Side-chain replacements in a nanobody against an MmcQ/YjbR family protein

The nanobody covers a surface of strands and loops on its target, an MmcQ/YjbR family DNA-binding protein from the Terrabacteria group. This surface mixes aromatic rings and prolines with lysines and arginines. All structures and binding effects here are computed predictions, not experimental measurements.

Target sequence: MAHPRMYDEDDPLLARVREVCLALPESAEVESWGRPTFRAGKKIFAVYGASGEDSHALIVKPDPAERDALVDDPRFFSPPYFGPSGWLALDLDAAAPDWDEVTELATDSYRQVALVRMLKALDA

Starting binder: QLQLVESGGGLVQAGGSLRLSCTASGSVLSMGWFRQGPGKEREFVAVIFGKEGIIYYVDSVKGRFTISRDNAKNTLYLQMNSLKSEDTAVYYCAASLSPDEVDHYWGKGTRVTVSS

Numbering is sequential along each chain rather than by an antibody scheme. Each trial modifies the reference, meaning the best design so far.

Trial 1 changes binder phenylalanine 49 to methionine. The phenylalanine rests against target Trp33 and Tyr81. Should we expect binding to stay intact or change?

Prediction: It changes for the better, and Met49 is carried forward. Methionine keeps both partners, while binder Ile54 reaches target Tyr81 and binder Tyr56 hydrogen-bonds to the backbone of target Ala50. A flexible chain may let its neighbours settle more closely.

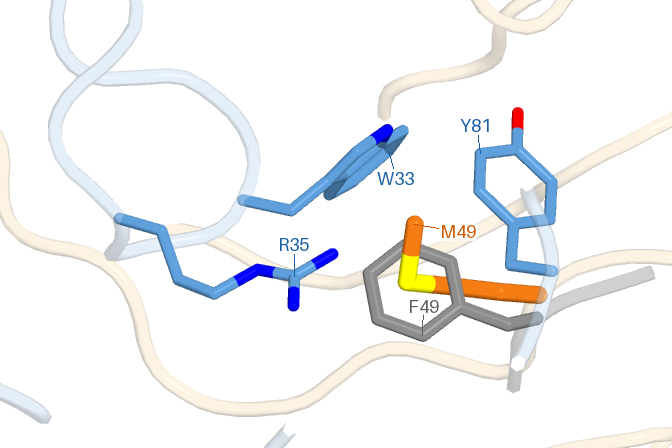
Phenylalanine 49 (gray) to methionine (orange), with target Trp33, Arg35 and Tyr81 in blue. These views use one predicted model apiece and draw its polar contacts as dashes; the text follows the consensus of the predictions, so the two can differ.

Trial 2 changes binder glutamate 52 to threonine and alanine 94 to tyrosine. In the starting design, the glutamate hydrogen-bonds to target Tyr81's backbone and the alanine touches target Trp33. How well does this variant bind?

Prediction: Probably far less well, with no reliable binding pose. Tyrosine may crowd Trp33, but either replacement could be responsible.

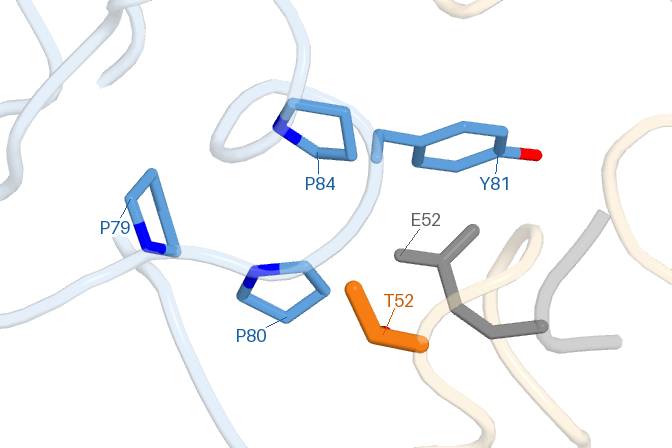
Glutamate 52 to threonine, near target Pro80, Tyr81 and Pro84.

Trial 3 changes binder aspartate 100 to valine. The aspartate forms salt bridges with target Lys43 and Lys61, touches Trp87 and pairs backbones with Ile44. Does this weaken or strengthen the association?

Prediction: It weakens it greatly, and no convincing complex emerges. Valine cannot balance the lysines' charge, which likely explains the loss.

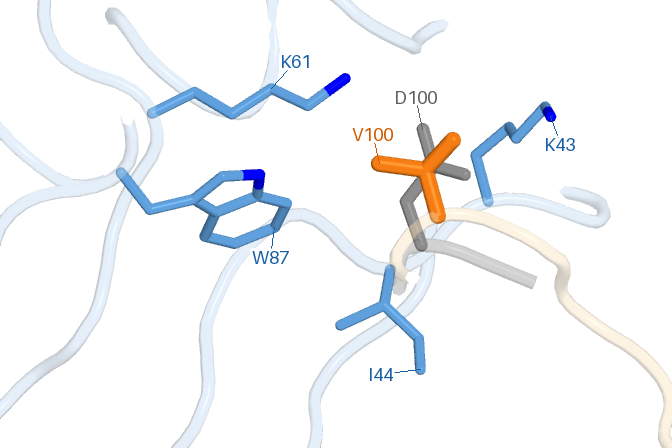
Aspartate 100 to valine, overlaid on the earlier pose, with target Lys43 and Lys61.

Trial 4 changes binder leucine 29 to aspartate and tyrosine 56 to glutamate. The leucine touches target Tyr81; the tyrosine touches target Met6 and Ser51 and bonds to Ala50's backbone. Does the modelled complex tighten or loosen?

Prediction: It tightens, and both replacements stay. Binder Asp29 adds a hydrogen bond to Tyr81. Binder Glu56 keeps the packing, forms a salt bridge with target Arg35 and bonds to target Gly52's backbone. Binder Asp59 also no longer sits near the like-charged target Glu53. Better polar pairing probably helps, though neither replacement is tested alone.

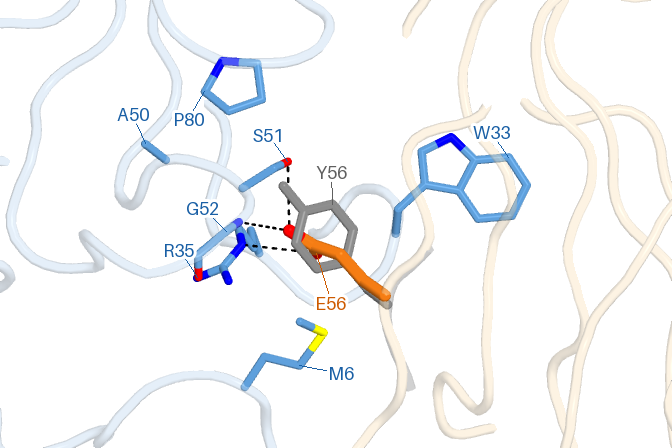
Tyrosine 56 to glutamate, with target Met6, Arg35, Ser51 and Gly52.

Trial 5 changes binder glycine 32 to isoleucine and aspartate 100 to phenylalanine. The glycine grazes target Trp33, and the aspartate pairs with target Lys43 and Lys61. Does the variant hold on as well as before?

Prediction: No, far less well, and its placement is uncertain. Losing the charge may suffice, as valine suggests, so isoleucine's share is unknown.

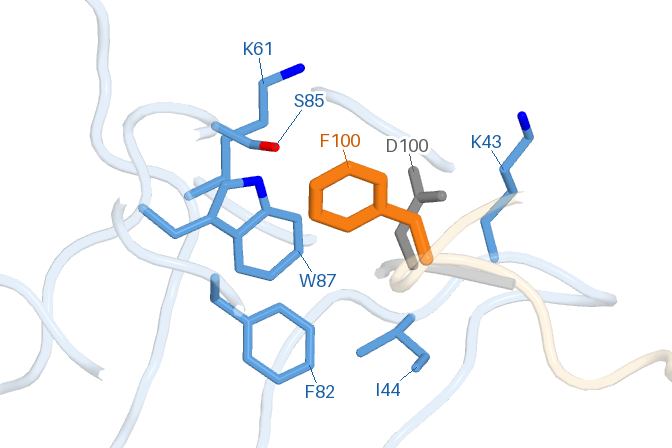
Aspartate 100 to phenylalanine, with target Lys43, Lys61 and Trp87.

Trial 6 changes binder serine 30 to glycine and glycine 50 to asparagine. The serine touches target Trp33 and hydrogen-bonds to target Tyr81, which the glycine only brushes. How does binding compare with the reference?

Prediction: It is much weaker, without a dependable pose. The missing hydroxyl, crowding by asparagine, or both could be the cause.

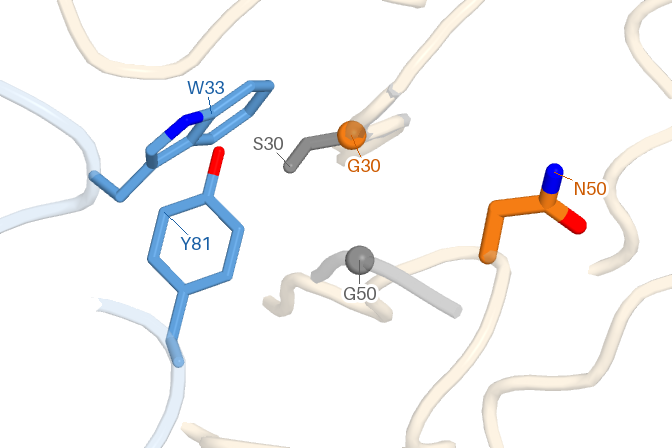
Serine 30 to glycine and glycine 50 to asparagine, overlaid on the earlier pose, with target Trp33 and Tyr81.

Trial 7 changes binder aspartate 103 to threonine. The aspartate scarcely reaches target Lys42. Should binding stay intact or change?

Prediction: It changes, much for the worse. Threonine finds no lasting partner, and binder Val102 loses contact with target Lys43. Negative charge may matter near this basic patch even without close contact.

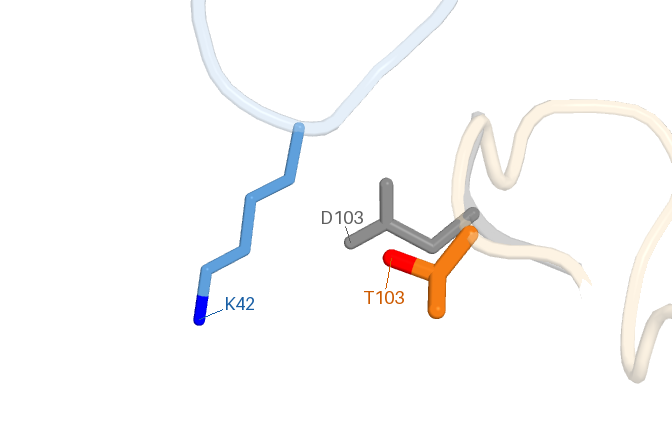
Aspartate 103 to threonine, near target Lys42.

Trial 8 changes binder glutamate 52 to aspartate. The glutamate now only skims target Tyr81 and Pro84. How well does the binder bind afterwards?

Prediction: Probably less well. The shorter chain skims only Pro84, while binder Asp103 gains a salt bridge to target Lys42. These contacts do not clearly explain the decline.

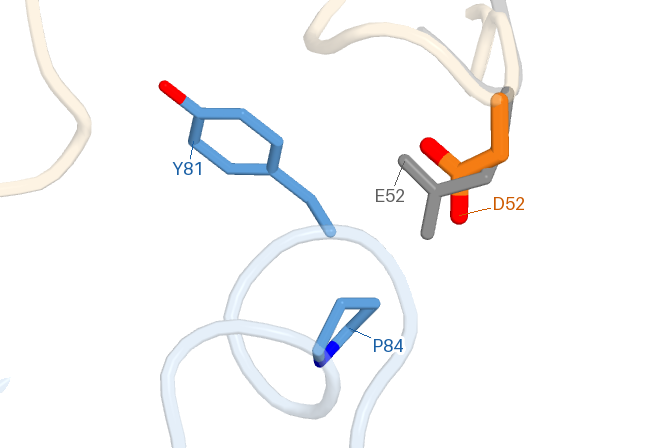
Glutamate 52 to aspartate, with target Tyr81 and Pro84.

Trial 9 changes binder valine 102 to alanine. The valine lies against target Val30, Arg39, Lys42, Lys43 and Ile44, pairing backbones with Lys42. Is the association weakened or strengthened?

Prediction: It is strengthened, making this the reference. Alanine retains the backbone bond and touches Arg39 and Lys42, while binder Asp103 gains a salt bridge to target Arg39. The smaller side chain may let those charges meet.

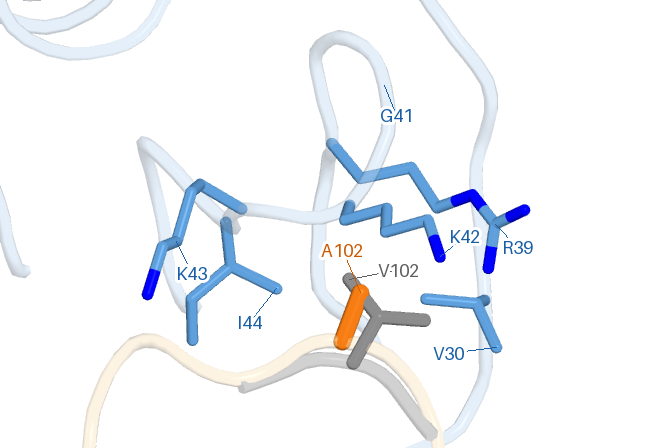
Valine 102 to alanine, with target Val30, Arg39 and Lys42.

Trial 10 changes binder aspartate 103 to leucine. The aspartate now pairs with target Arg39. In the model, does this tighten or loosen the complex?

Prediction: It loosens it severely, leaving no trustworthy pose. With threonine also faring poorly, the charge appears to be what matters.

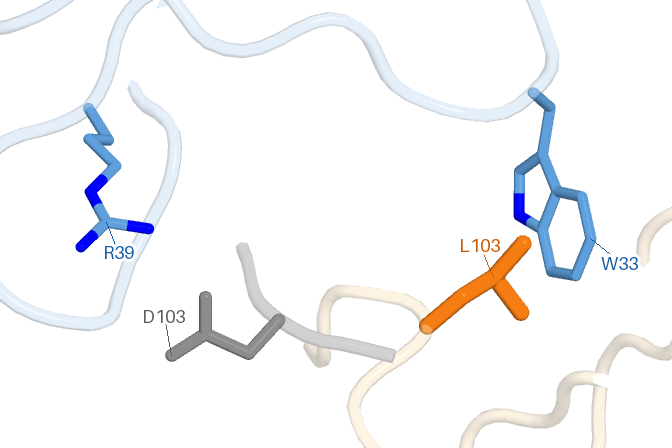
Aspartate 103 to leucine, overlaid on the earlier pose, with target Trp33 and Arg39.

Trial 11 changes binder alanine 102 to tyrosine. The alanine touches target Arg39 and pairs backbones with Lys42. Does the binder still hold on as well?

Prediction: No, it holds less well. Tyrosine additionally reaches target Val30 and Ile44, but the backbone bond and binder Asp103's salt bridge disappear. Bulk here seems to cost polar contacts worth more than the added packing.

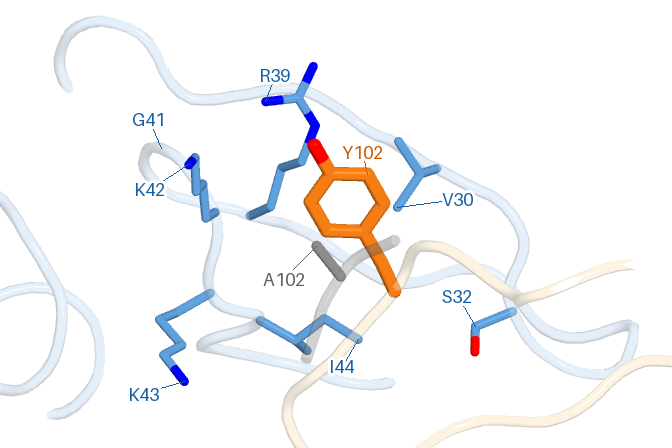
Alanine 102 to tyrosine, with target Val30, Arg39, Lys42 and Ile44.

Trial 12 changes binder valine 47 to isoleucine. The valine sits against target Trp33. How does this variant bind relative to the reference?

Prediction: Much more weakly. Isoleucine still meets Trp33, and binder Ser96 gains a hydrogen bond to it, but binder Ser30 loses touch with it. The extra carbon may disturb a close fit.

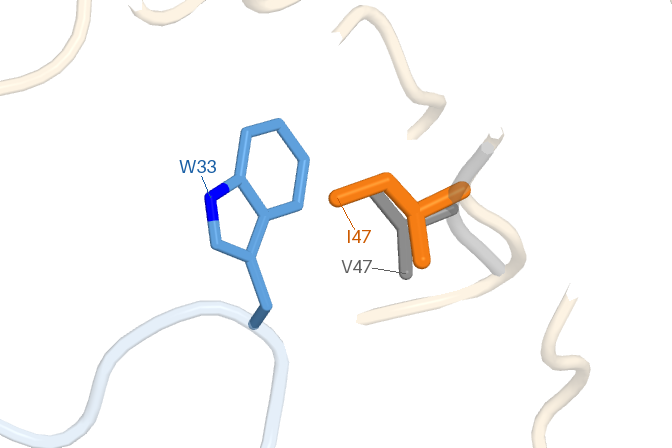
Valine 47 to isoleucine, beside target Trp33.

Trial 13 changes binder glycine 32 to leucine and glutamate 52 to aspartate. The original residues lightly touch target Trp33 and Pro84, respectively. Should we expect binding to change?

Prediction: Yes, greatly for the worse, with no settled pose. The aspartate alone costs less in an earlier reference, suggesting that leucine adds crowding near Trp33.

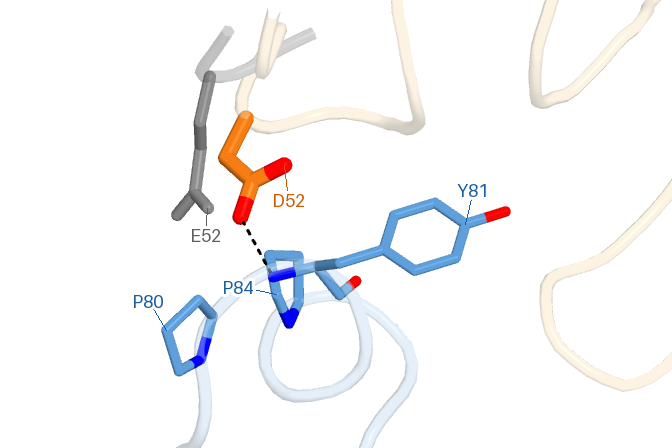
Glutamate 52 to aspartate, with target Pro80, Tyr81 and Pro84.

Trial 14 changes binder glutamate 101 to glutamine. The glutamate makes only glancing contact with target Lys42. How well does this version bind?

Prediction: Probably far less well. The pose shifts, with glutamine brushing target Lys42 and Ile44. Since size is almost unchanged, lost attraction to the basic patch is a plausible cause.

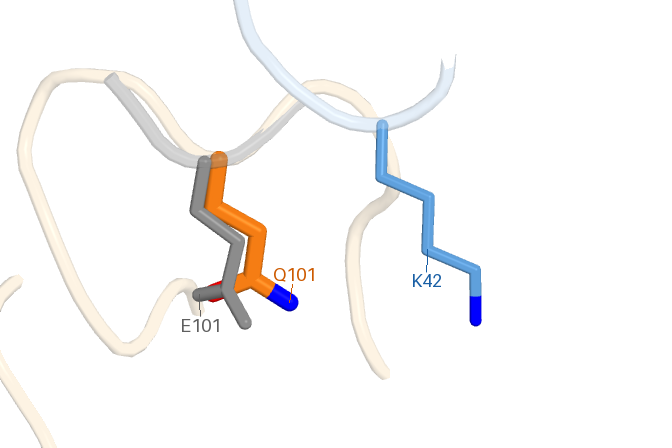
Glutamate 101 to glutamine, near target Lys42.

Trial 15 changes binder serine 96 to phenylalanine. The serine just reaches target Trp33. Does the replacement weaken or strengthen the association?

Prediction: It weakens it sharply. Phenylalanine presses against Trp33, but binder Ser30 loses that partner, and binder Phe44 loses target Met6 and Gly34. The added ring may wedge the surfaces apart.

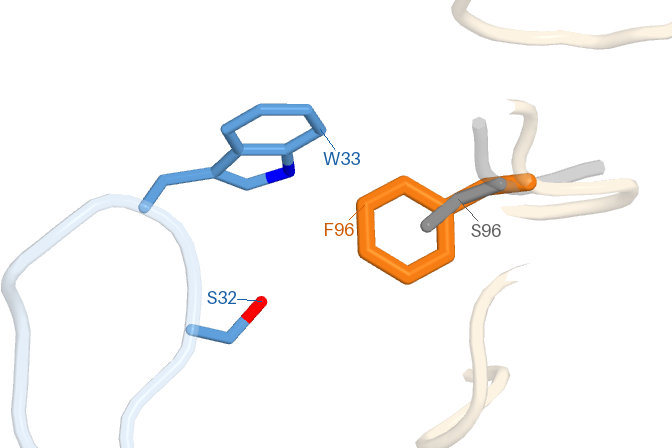
Serine 96 to phenylalanine, with target Ser32 and Trp33.

Trial 16 changes binder alanine 94 to methionine. The alanine lies against target Trp33. Does the computed complex tighten or loosen?

Prediction: It loosens greatly. Methionine still touches Trp33, but the binder adopts a different pose, probably because the longer chain takes space the ring needs.

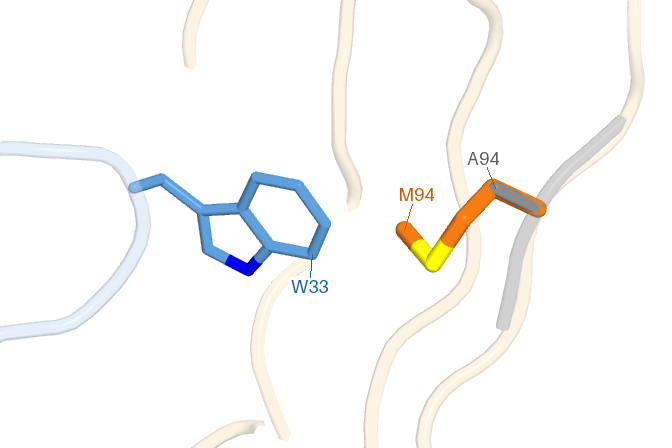
Alanine 94 to methionine, with the old binder overlaid on the new pose beside target Trp33.

Trial 17 changes binder isoleucine 54 to leucine and serine 98 to glycine. The isoleucine rests on target Pro80 and Tyr81, and the serine grazes Tyr81. Does the variant hold on as well as the reference?

Prediction: No, less well. Leucine keeps only Pro80, while glycine still grazes Tyr81. Reduced packing or a floppier loop may outweigh a new salt bridge from binder Glu101 to target Lys43 and a hydrogen bond from binder His104 to target Ser32.

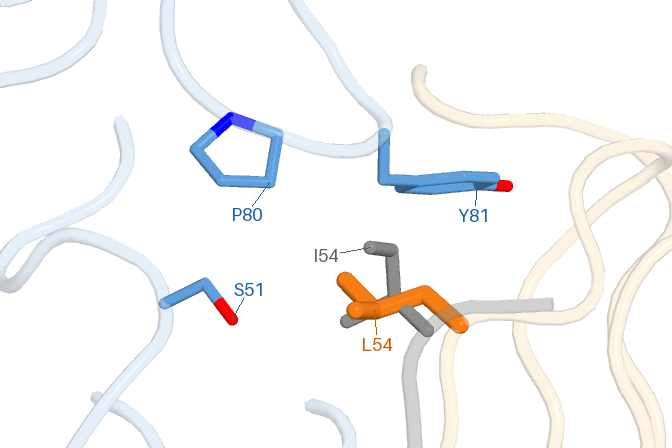
Isoleucine 54 to leucine, with target Ser51, Pro80 and Tyr81.

Trial 18 changes binder aspartate 29 to tyrosine and alanine 94 to tryptophan. The aspartate hydrogen-bonds to target Tyr81, and the alanine touches target Trp33. How does binding compare with the reference?

Prediction: It is far weaker, with no credible pose. Crowding at binder position 94 would fit the methionine and tyrosine results there, though losing the aspartate may contribute.

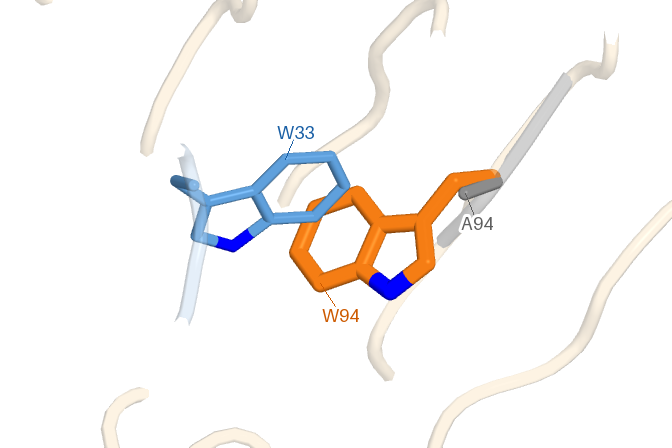
Alanine 94 to tryptophan, overlaid on the earlier pose, beside target Trp33.

The best design comes from trial 9 and carries Asp29, Met49, Glu56 and Ala102. It is predicted to bind far better than the start, with a confidently modelled interface.

Final binder: QLQLVESGGGLVQAGGSLRLSCTASGSVDSMGWFRQGPGKEREFVAVIMGKEGIIEYVDSVKGRFTISRDNAKNTLYLQMNSLKSEDTAVYYCAASLSPDEADHYWGKGTRVTVSS

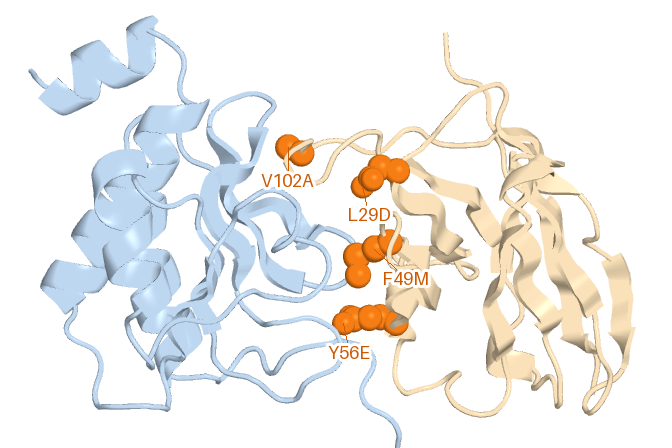
The final complex, with the target pale blue, the binder pale orange and side chains that differ from the start as orange spheres.

The predictions favor a close-fitting pocket for target Trp33, lined by binder Ser30, Phe34, Phe44, Val47, Met49, Ala94 and His104. They disfavor added bulk at binder positions 47, 94 and 96, and probably 32. Around target Tyr81, the favored design offers hydrogen bonds from binder Asp29 and Ser30, and nonpolar packing from Met49, Ile54 and Pro99.

The predictions also favor acidic side chains facing the target's basic ones: binder Asp100 with target Lys43 and Lys61, binder Asp103 with target Arg39, and binder Glu56 with target Arg35. On the binder, they prefer glutamate to aspartate at 52 and a small residue at 102 that preserves the backbone bond to target Lys42. They argue against removing the negative charge at binder positions 100, 101 or 103, even where direct contact looks slight.